Client: The target is PDEase domain-containing protein from Bilateria, and the sequence may cover only one domain of it.
Target: MSKHMNLLADLKTMVETKKVAGSGMVLLDNYTERIQVLQNMVHCADLSNPTKPLNIYKQWVDLIMEEFFQQGDKERSQGMDISPMCDRHTATIEKSQVGFIDYIVHPLWETWGDLVHPDAQDILDTLEENRDWYQNMIPISPSSSRQNVSEDSGKEPIKFQVTLEEPEEGEDYEEEEETL
Starting binder, a 75-residue minibinder: EIRELIELLASADDDDLRDVFFEVFERLADSGDPGTFSKFAEAVEEFLKNGDLPEHSRDRLEALLFILQYFQRHQ

A model of the two together, with the target as the first chain:
Amino acid sequence: MSKHMNLLADLKTMVETKKVAGSGMVLLDNYTERIQVLQNMVHCADLSNPTKPLNIYKQWVDLIMEEFFQQGDKERSQGMDISPMCDRHTATIEKSQVGFIDYIVHPLWETWGDLVHPDAQDILDTLEENRDWYQNMIPISPSSSRQNVSEDSGKEPIKFQVTLEEPEEGEDYEEEEETL
Amino acid sequence: EIRELIELLASADDDDLRDVFFEVFERLADSGDPGTFSKFAEAVEEFLKNGDLPEHSRDRLEALLFILQYFQRHQ
């Protein structure tokens, strides 16, 4: 984290220098700026998995979460309390990825994109699409319906998919995932 | 102190949350203690274990903990 915050601060300073100079690019004739650019190129590469095609990004998420789950499995086998995020049965993977993108990956890549604009725009677009995919995979909050029964409470109504027009009512039952 | 930062993150409005995350991370990075983020991660874990939290506050702190654990394991 400290290294990430320091590298991002350096990158933001270079972007501000570009804005003040009114040029399309920072001149890299300064040794310190060359080192900072190279360090941030490596750092962007280290944080590039959420910018990959979704199927590749999902495979990476599965591998990372398996590391956490192996820790939780070991803790369970030792009779310990399972650490948060390490229980394969209760983990909130989708919310964790949205947070990882929103607070770490997107701020870095957005700042890099400002330095090299427009060369990173396709990468940023893919990152934002992947973020939205994980956001849409988060289970719907029960507080909007407050029932875990299949809404037989006089029968629903219905949402904008009524098929709900309903009707059907009988509508057509799709899953309502109130898990966890 | 560390507990107060955790409570700030847990109670922040959604509209402010991104700025609050950045401010907390910046304060921790500026502390000069190389173990600061490890201590913060341990405090977040303890807070999650002991807290009776609203679901949205728990979700934030779990997302935060993923970030902290990821950097510990991969940096």
Nothing here is measured in the laboratory: the structures and the effects on binding are all computed predictions. The first variant makes one change, Arg18 to Val, in the binder's second helix. What does the arginine do, and how does valine fare?

Consultant: In the template, Arg18 hydrogen-bonds to the target's His106 and to the backbone of Asp102, and it lies against Tyr103. The change to Val is expected to reduce affinity, so the template stays as it is. The binder shifts in its predicted pose, Val18 only grazes Tyr103, and the binder's Phe37 loses Met1 and Ser2. A likely reason is that valine is short and nonpolar and cannot replace the arginine's hydrogen bonds.

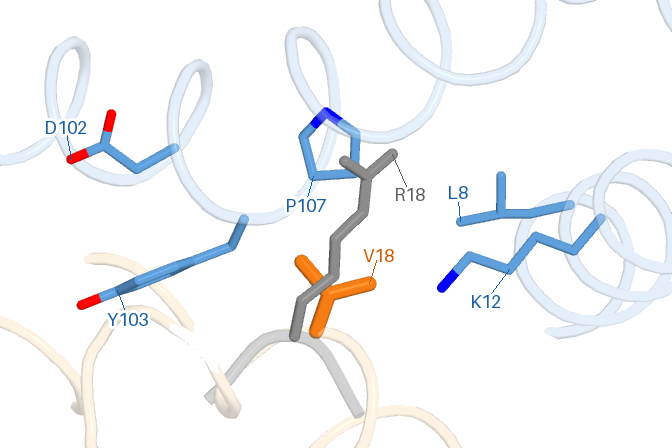
Arg18 to Val, with the old side chain gray, the new one orange and target residues Leu8, Lys12, Asp102, Tyr103 and Pro107 blue; the old binder is laid onto the new pose. In every panel, a dashed line is a polar contact in that particular model; the text goes by what most predictions agree on, which may be fewer bonds.

Client: The next variant pairs Phe21 to Ile, in helix 2, with Phe37 to Val, in helix 3. What do those two phenylalanines touch?

Consultant: Phe21 rests on the target's Tyr103, while Phe37 covers Met1 and Ser2. With both changed, the binder is predicted to bind far more weakly, and neither change is kept. The model does not settle on a reliable placement, so no new contacts can be read. Isoleucine has no aromatic ring to set against Tyr103, which may matter, but the pair cannot be split on this evidence.

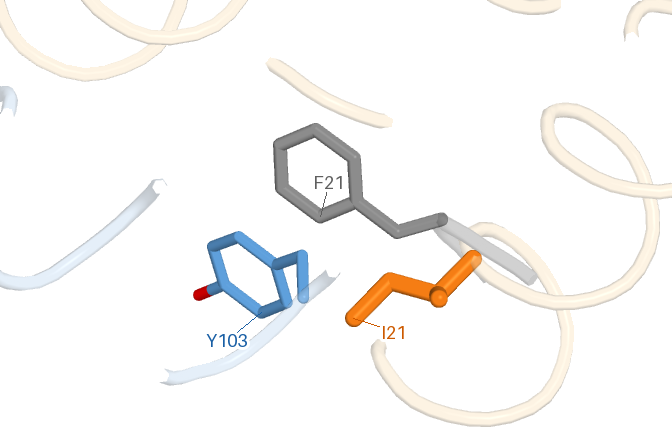
Phe21 to Ile beside the target's Tyr103, with the variant laid onto the earlier design's pose.

Client: Then two changes in helix 4: Phe71 to Met and Arg73 to Val. What is at stake there?

Consultant: Phe71 sits among the target's Met1, His4 and Ile104. Arg73 lies along Phe68 and hydrogen-bonds to Gln71. By the score this variant is level with the template, which remains unchanged. Met71 keeps all three of the old contacts and adds Leu47, whereas Val73 has no lasting contact, and the binder's Arg18 loses its hydrogen bond to the backbone of Asp102. Methionine is also large and nonpolar, which probably explains why it fits where phenylalanine did.

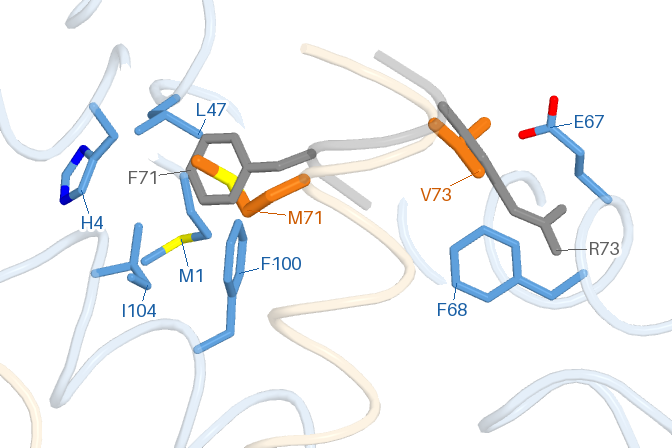
Phe71 to Met and Arg73 to Val, with target residues Met1, His4, Leu47, Glu67, Phe68, Phe100 and Ile104.

Client: What about Phe66 to Val, also in helix 4?

Consultant: Phe66 is buried against five target residues: Ile64, Met65, Phe68, Ser96 and Phe100. Its change to Val leaves the variant far inferior by the score, so Phe66 stays. The predicted placement is no longer reliable, and the contacts of Val66 cannot be read. Valine is nonpolar too, so the loss probably comes from its smaller size and missing ring.

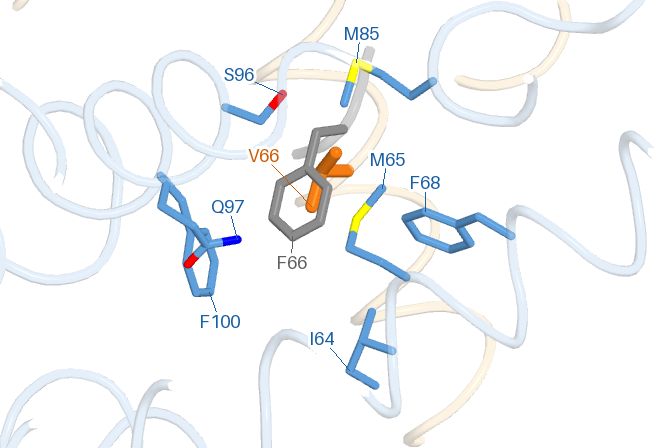
Phe66 to Val, with target residues Ile64, Met65, Phe68, Met85, Ser96, Gln97 and Phe100.

Client: Now Phe25 to Tyr in helix 2, together with Phe37 to Glu in helix 3. Where do the originals sit?

Consultant: Both are near the start of the target chain, Phe25 on Met1 and Met5, Phe37 on Met1 and Ser2. Together the changes are expected to reduce affinity sharply, and the template keeps both phenylalanines. Tyr25 holds the same two methionines. Glu37 still touches Met1 and hydrogen-bonds to Ser2, including its backbone, while Arg18 loses its bond to the backbone of Asp102. A charged group beside Met1 may be costly despite the new hydrogen bonds, though the two changes are not tested apart.

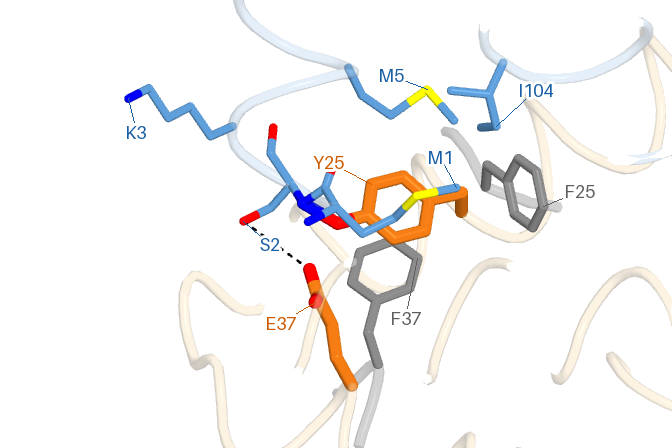
Phe25 to Tyr and Phe37 to Glu, with target residues Met1, Ser2, Lys3, Met5 and Ile104.

Client: Position 66 again, this time Phe66 to Gln. Does a longer, polar side chain suit those same five target residues?

Consultant: It is predicted to bind far more weakly, and the template does not change. Once more the model gives no dependable placement, so the fate of Gln66 is unknown. Glutamine brings a polar amide and no ring to a largely nonpolar site, which is a plausible cause.

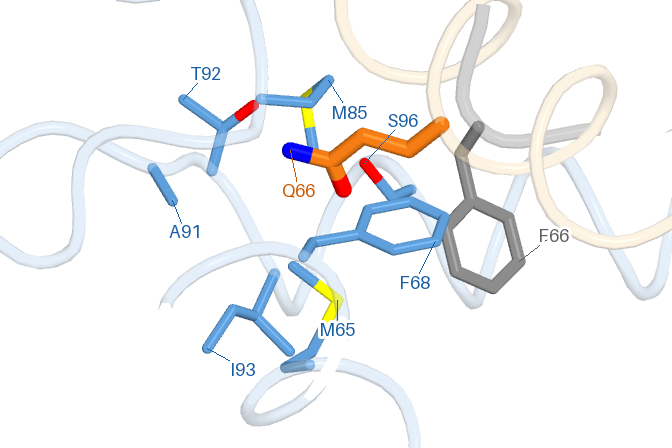
Phe66 to Gln, laid onto the earlier design's pose, with target residues Met65, Phe68, Met85, Ala91, Thr92, Ile93 and Ser96.

Client: The next variant combines Phe22 to Tyr in helix 2 with Glu62 to Ile in helix 4. What do they start from?

Consultant: Phe22 rests on the target's Met5 and Leu8, and Glu62 hydrogen-bonds to Thr92. The score barely separates this variant from the template, and neither change is carried forward. Tyr22 keeps its two contacts, adds Tyr103 and Pro107, and hydrogen-bonds to His4 and the backbone of Tyr103. Ile62 sits on Met85 instead of bonding to Thr92. Elsewhere, Phe66 gains Met85 and Tyr70 loses Ile64. Gains and losses may cancel, but the pair does not show which change does what.

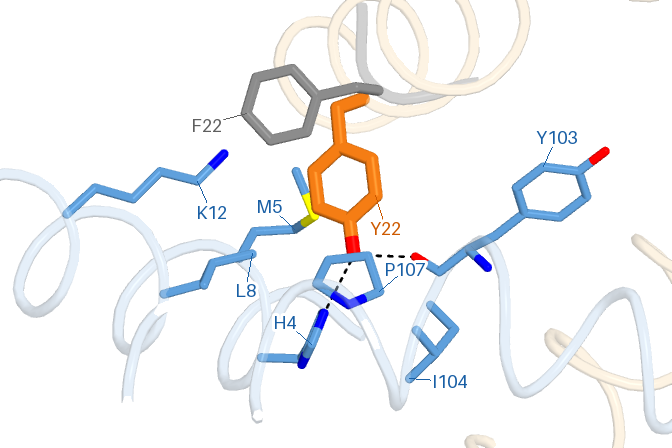
Phe22 to Tyr, with target residues His4, Met5, Leu8, Lys12, Tyr103, Ile104 and Pro107.

Client: Phe21 to Tyr comes next, with Leu48 to Phe in helix 3. Does either original residue matter at the interface?

Consultant: Phe21 lies on the target's Tyr103; Leu48 has no lasting contact with the target. The double variant is far inferior by the score, and the template keeps Phe21 and Leu48. Its placement is unreliable, so neither new residue can be assigned contacts. Tyr21 keeps an aromatic ring, so a ring alone does not rescue this pair. The added hydroxyl or the bulkier Phe48 could be at fault, and nothing here separates them.

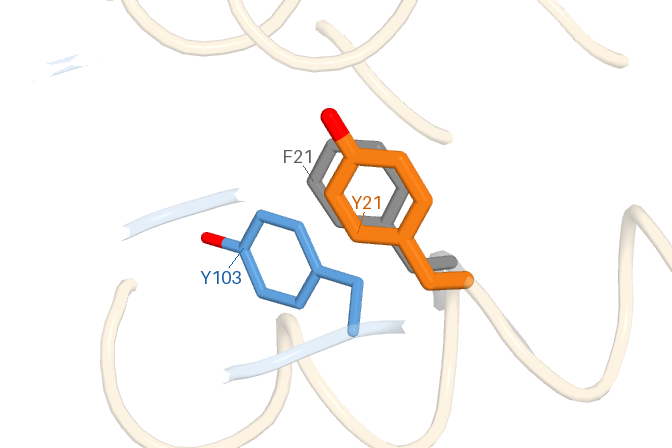
Phe21 to Tyr beside the target's Tyr103.

Client: Now Phe22 to Tyr with Phe37 to Val. Phe22 touches Met5 and Leu8, and Phe37 touches Met1 and Ser2. What is predicted?

Consultant: This pair is expected to enhance affinity, and both changes enter the template. Tyr22 keeps Met5 and Leu8 and reaches Lys12, while Val37 makes no lasting contact. Around them, the binder's Phe25 gains Tyr103 and Ile104, and Tyr70 trades Ile64 for Leu47. The broader nonpolar contact of Phe25 may contribute, but the gain belongs to the pair, not to either change alone.

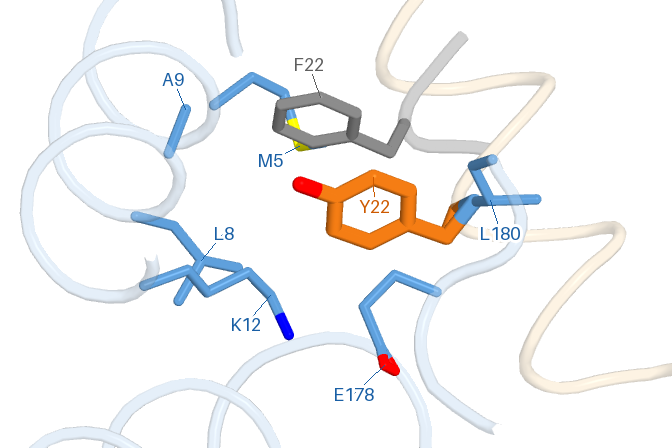
Phe22 to Tyr, with target residues Met5, Leu8, Ala9, Lys12, Glu178 and Leu180.

Client: From this new template, take Glu26 to Lys in helix 2 and Leu68 to Tyr in helix 4. Are these residues well engaged?

Consultant: Hardly: Glu26 only brushes the target's Met5, and Leu68 only brushes Met1. Even so, the variant is predicted to bind more weakly, and the template stands. Lys26 makes the same slight contact, and Tyr68 makes none that lasts. Phe66 gains Met85, while Phe25 loses Tyr103. These small shifts do not clearly explain the result.

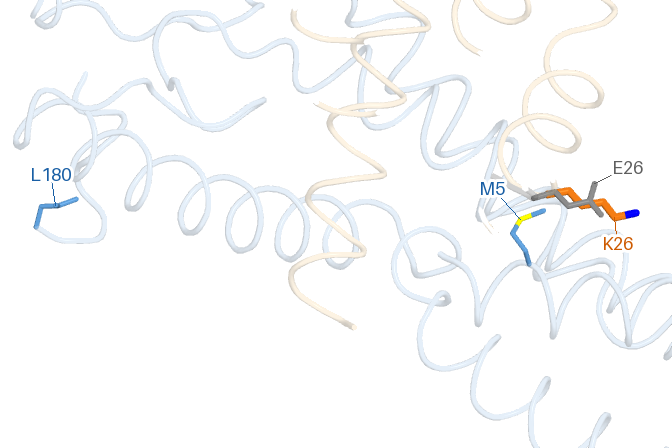
Glu26 to Lys, with target residues Met5 and Leu180.

Client: Back to position 18, now Arg18 to Leu. What is the arginine doing in the current template?

Consultant: It forms a salt bridge with the target's Glu110. Replacing it with Leu gives a variant that is inferior by the score, so Arg18 remains. Leu18 lies on Tyr103 and Pro107. Tyr22 now touches His4 and hydrogen-bonds to it and to the backbone of Tyr103, but Phe25 loses Tyr103 and Ala29 loses Met5. Leucine is larger than valine yet also uncharged, so the missing positive charge near Glu110 is the likely cost.

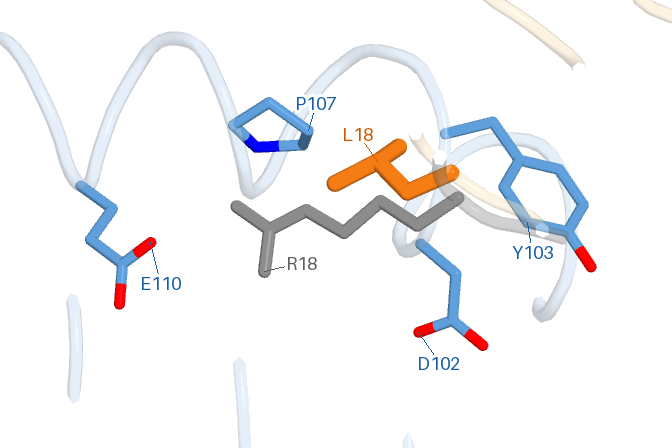
Arg18 to Leu, with target residues Asp102, Tyr103, Pro107 and Glu110.

Client: And Arg73 to Leu, near the end of helix 4, where the arginine touches Phe68 and hydrogen-bonds to Gln71?

Consultant: No real change in affinity is expected, and the template keeps Arg73. Leu73 still rests on Phe68. The hydrogen bond to Gln71 is now made by the binder's Gln69, while Glu45 loses Pro84. Leucine's nonpolar side chain probably preserves enough of the contact with Phe68.

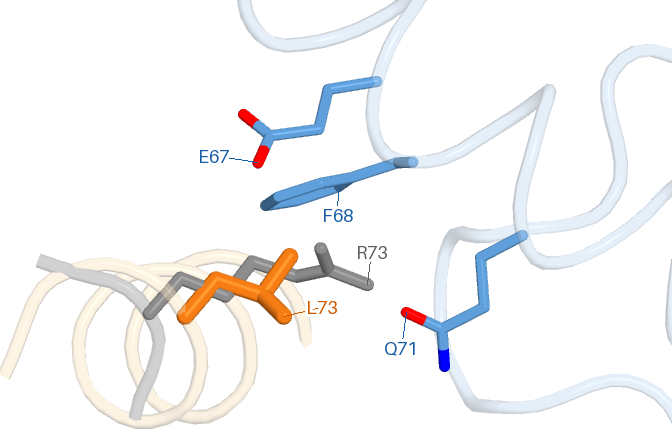
Arg73 to Leu, with target residues Glu67, Phe68 and Gln71.

Client: What if Tyr22 goes back to Phe, leaving Val37 in place? The tyrosine touches Met5, Leu8 and Lys12.

Consultant: The two come out about even by the score, and Tyr22 is retained. The pose shifts, placing Phe22 on the target's Leu108 and Thr111. Arg18 hydrogen-bonds to Thr111, Phe21 gains Ile104 and Asp59 gains Tyr103, while Phe25 loses Met1, Met5 and Tyr103. The tyrosine's hydroxyl therefore does not look essential, though the altered pose makes this an imperfect test.

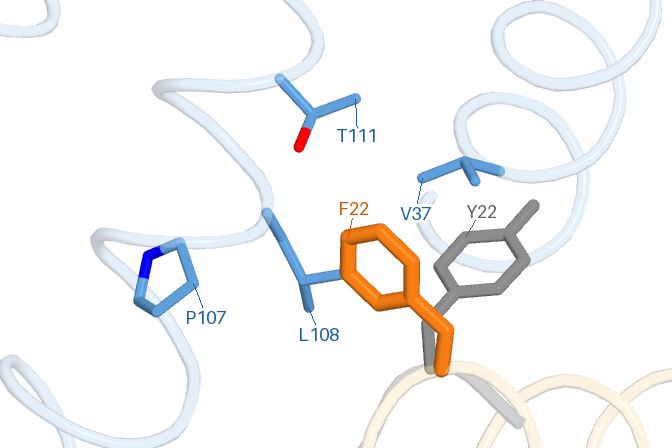
Tyr22 to Phe, with the old binder laid onto the new pose and target residues Val37, Pro107, Leu108 and Thr111.

Client: Position 66 once more: Phe66 to Ser, against the same Ile64, Met65, Phe68, Ser96 and Phe100?

Consultant: Affinity is expected to fall steeply, and Phe66 is kept. No trustworthy placement emerges for Ser66. Serine is small and polar, so it probably cannot fill the space the aromatic ring occupies.

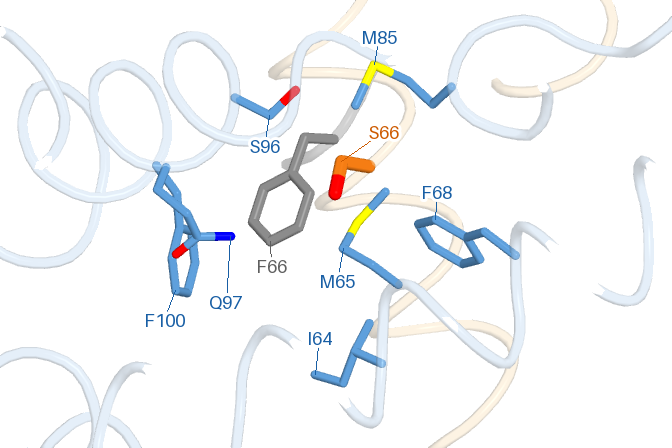
Phe66 to Ser, with target residues Ile64, Met65, Phe68, Met85, Ser96, Gln97 and Phe100.

Client: Glu62 to Ile now stands alone. Does the hydrogen bond to Thr92 matter?

Consultant: The single change is predicted to bind far more weakly, so Glu62 stays. Ile62 just skims the target's Met85, Thr92 and Lys95, although Phe66 gains Met85. Isoleucine cannot make the glutamate's hydrogen bond and finds little packing in return. That is a partial explanation at best, since the drop is large and the same change came out level beside Tyr22 in the starting background.

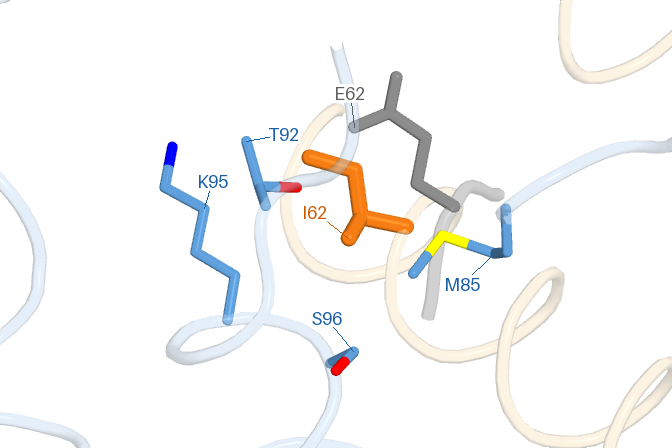
Glu62 to Ile, with target residues Met85, Thr92, Lys95 and Ser96.

Client: Next is Gln69 to Tyr in helix 4. The glutamine rests on Phe68. What does tyrosine do?

Consultant: The variant is superior by the score, and Tyr69 joins the template. It keeps Phe68 and also covers the target's Ser83, Met85 and Cys86. Because this is a single change, the predicted gain can be credited to it. The larger aromatic side chain probably helps by covering more of this surface.

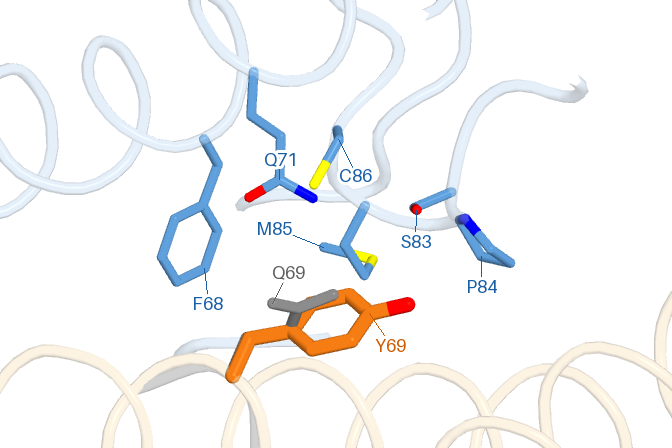
Gln69 to Tyr, with target residues Phe68, Gln71, Ser83, Pro84, Met85 and Cys86.

Client: Then Tyr69 to Arg, together with Glu62 to Ile. Can a long, charged side chain hold the same ground?

Consultant: Only in part. The pair is expected to reduce affinity, and the template keeps Tyr69 and Glu62. Arg69 holds Phe68 and Met85 but loses Ser83 and Cys86, and Ile62 merely grazes Met85, Thr92 and Ser96. Lys49 exchanges its salt bridge with Asp81 for contact with Pro84, and Tyr22 loses Lys12. Leu65 gains Met85, and Arg73 gains a salt bridge with Glu67. Arginine lacks tyrosine's ring, which may account for some of the loss, but Ile62 could share the blame.

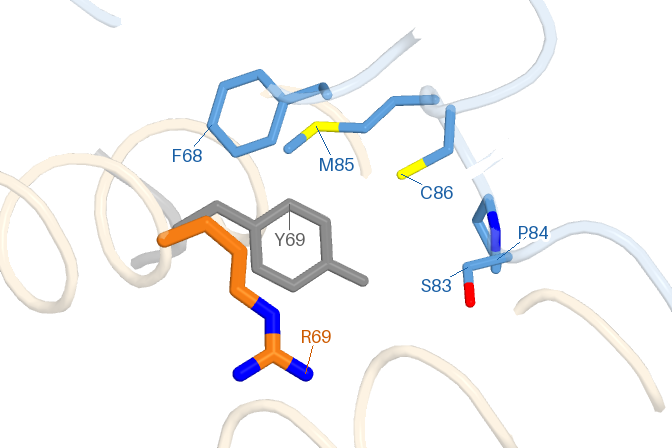
Tyr69 to Arg, with target residues Phe68, Ser83, Pro84, Met85 and Cys86.

Client: What about Glu62 to Leu with Arg73 to Lys? Glu62 bonds to Thr92, and Arg73 touches Phe68 and bonds to Gln71.

Consultant: Predicted affinity is essentially unchanged, and the template stays put. Leu62 settles on Met85 and Lys73 on Phe68, but both original hydrogen bonds are gone, and Phe25 loses Tyr103. The nonpolar contact of Leu62 with Met85 may offset the lost bond to Thr92.

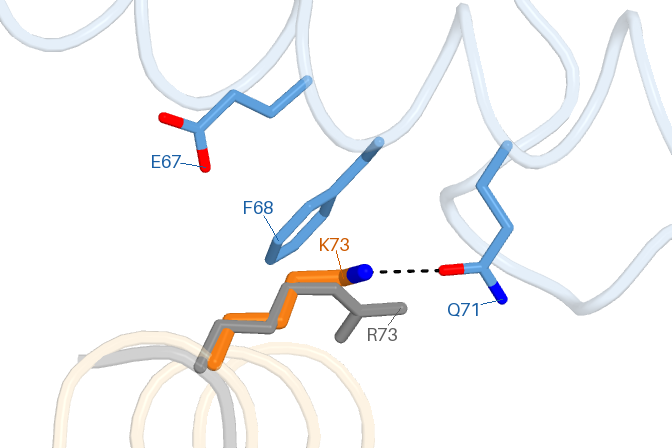
Arg73 to Lys, with target residues Glu67, Phe68 and Gln71.

Client: Which design stands at the end?

Consultant: The template with Phe22 to Tyr, Phe37 to Val and Gln69 to Tyr is the overall best, and it is far superior to the starting binder by the score.
Final binder: EIRELIELLASADDDDLRDVFYEVFERLADSGDPGTVSKFAEAVEEFLKNGDLPEHSRDRLEALLFILYYFQRHQ

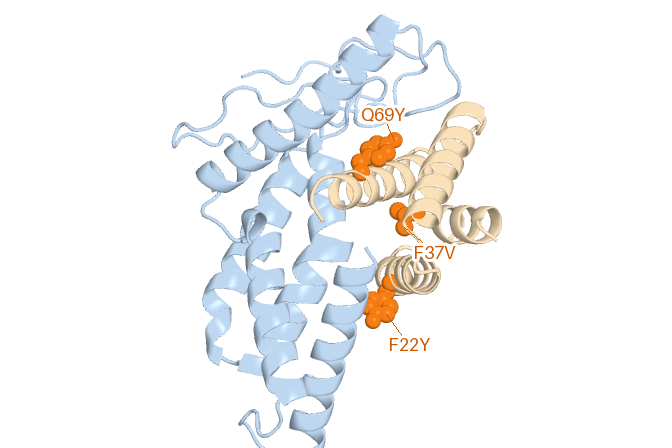
The whole final complex, with the target pale blue, the binder pale orange and the side chains that differ from the start shown as orange spheres.

Client: So what does this target want from a binder?

Consultant: The predictions favor a large aromatic residue at position 66, set among the target's Ile64, Met65, Phe68, Ser96 and Phe100; Val, Gln and Ser all fare far worse there. They favor a positive charge at position 18, near Glu110, since Val and Leu both lose ground. Tyrosine at position 69 is the clearest single gain, covering Phe68, Ser83, Met85 and Cys86.

Other lessons are softer. Phe21 on Tyr103 looks worth keeping, although Ile and Tyr were tried there only alongside other changes. At position 37, valine belongs to a favorable pair and glutamate to a very poor one, which hints at avoiding charge beside Met1. Position 22 accepts Tyr or Phe. Glu62 is the safer choice, because Ile alone is costly, though Ile and Leu each come out level in some pairs. Position 73 is forgiving, and Met is tolerated at 71 alongside Val73.

The salt bridges from Glu55 and Asp59 to the target's Lys95, and from Lys49 to Asp81, are sensible to preserve, but no variant changes those residues directly.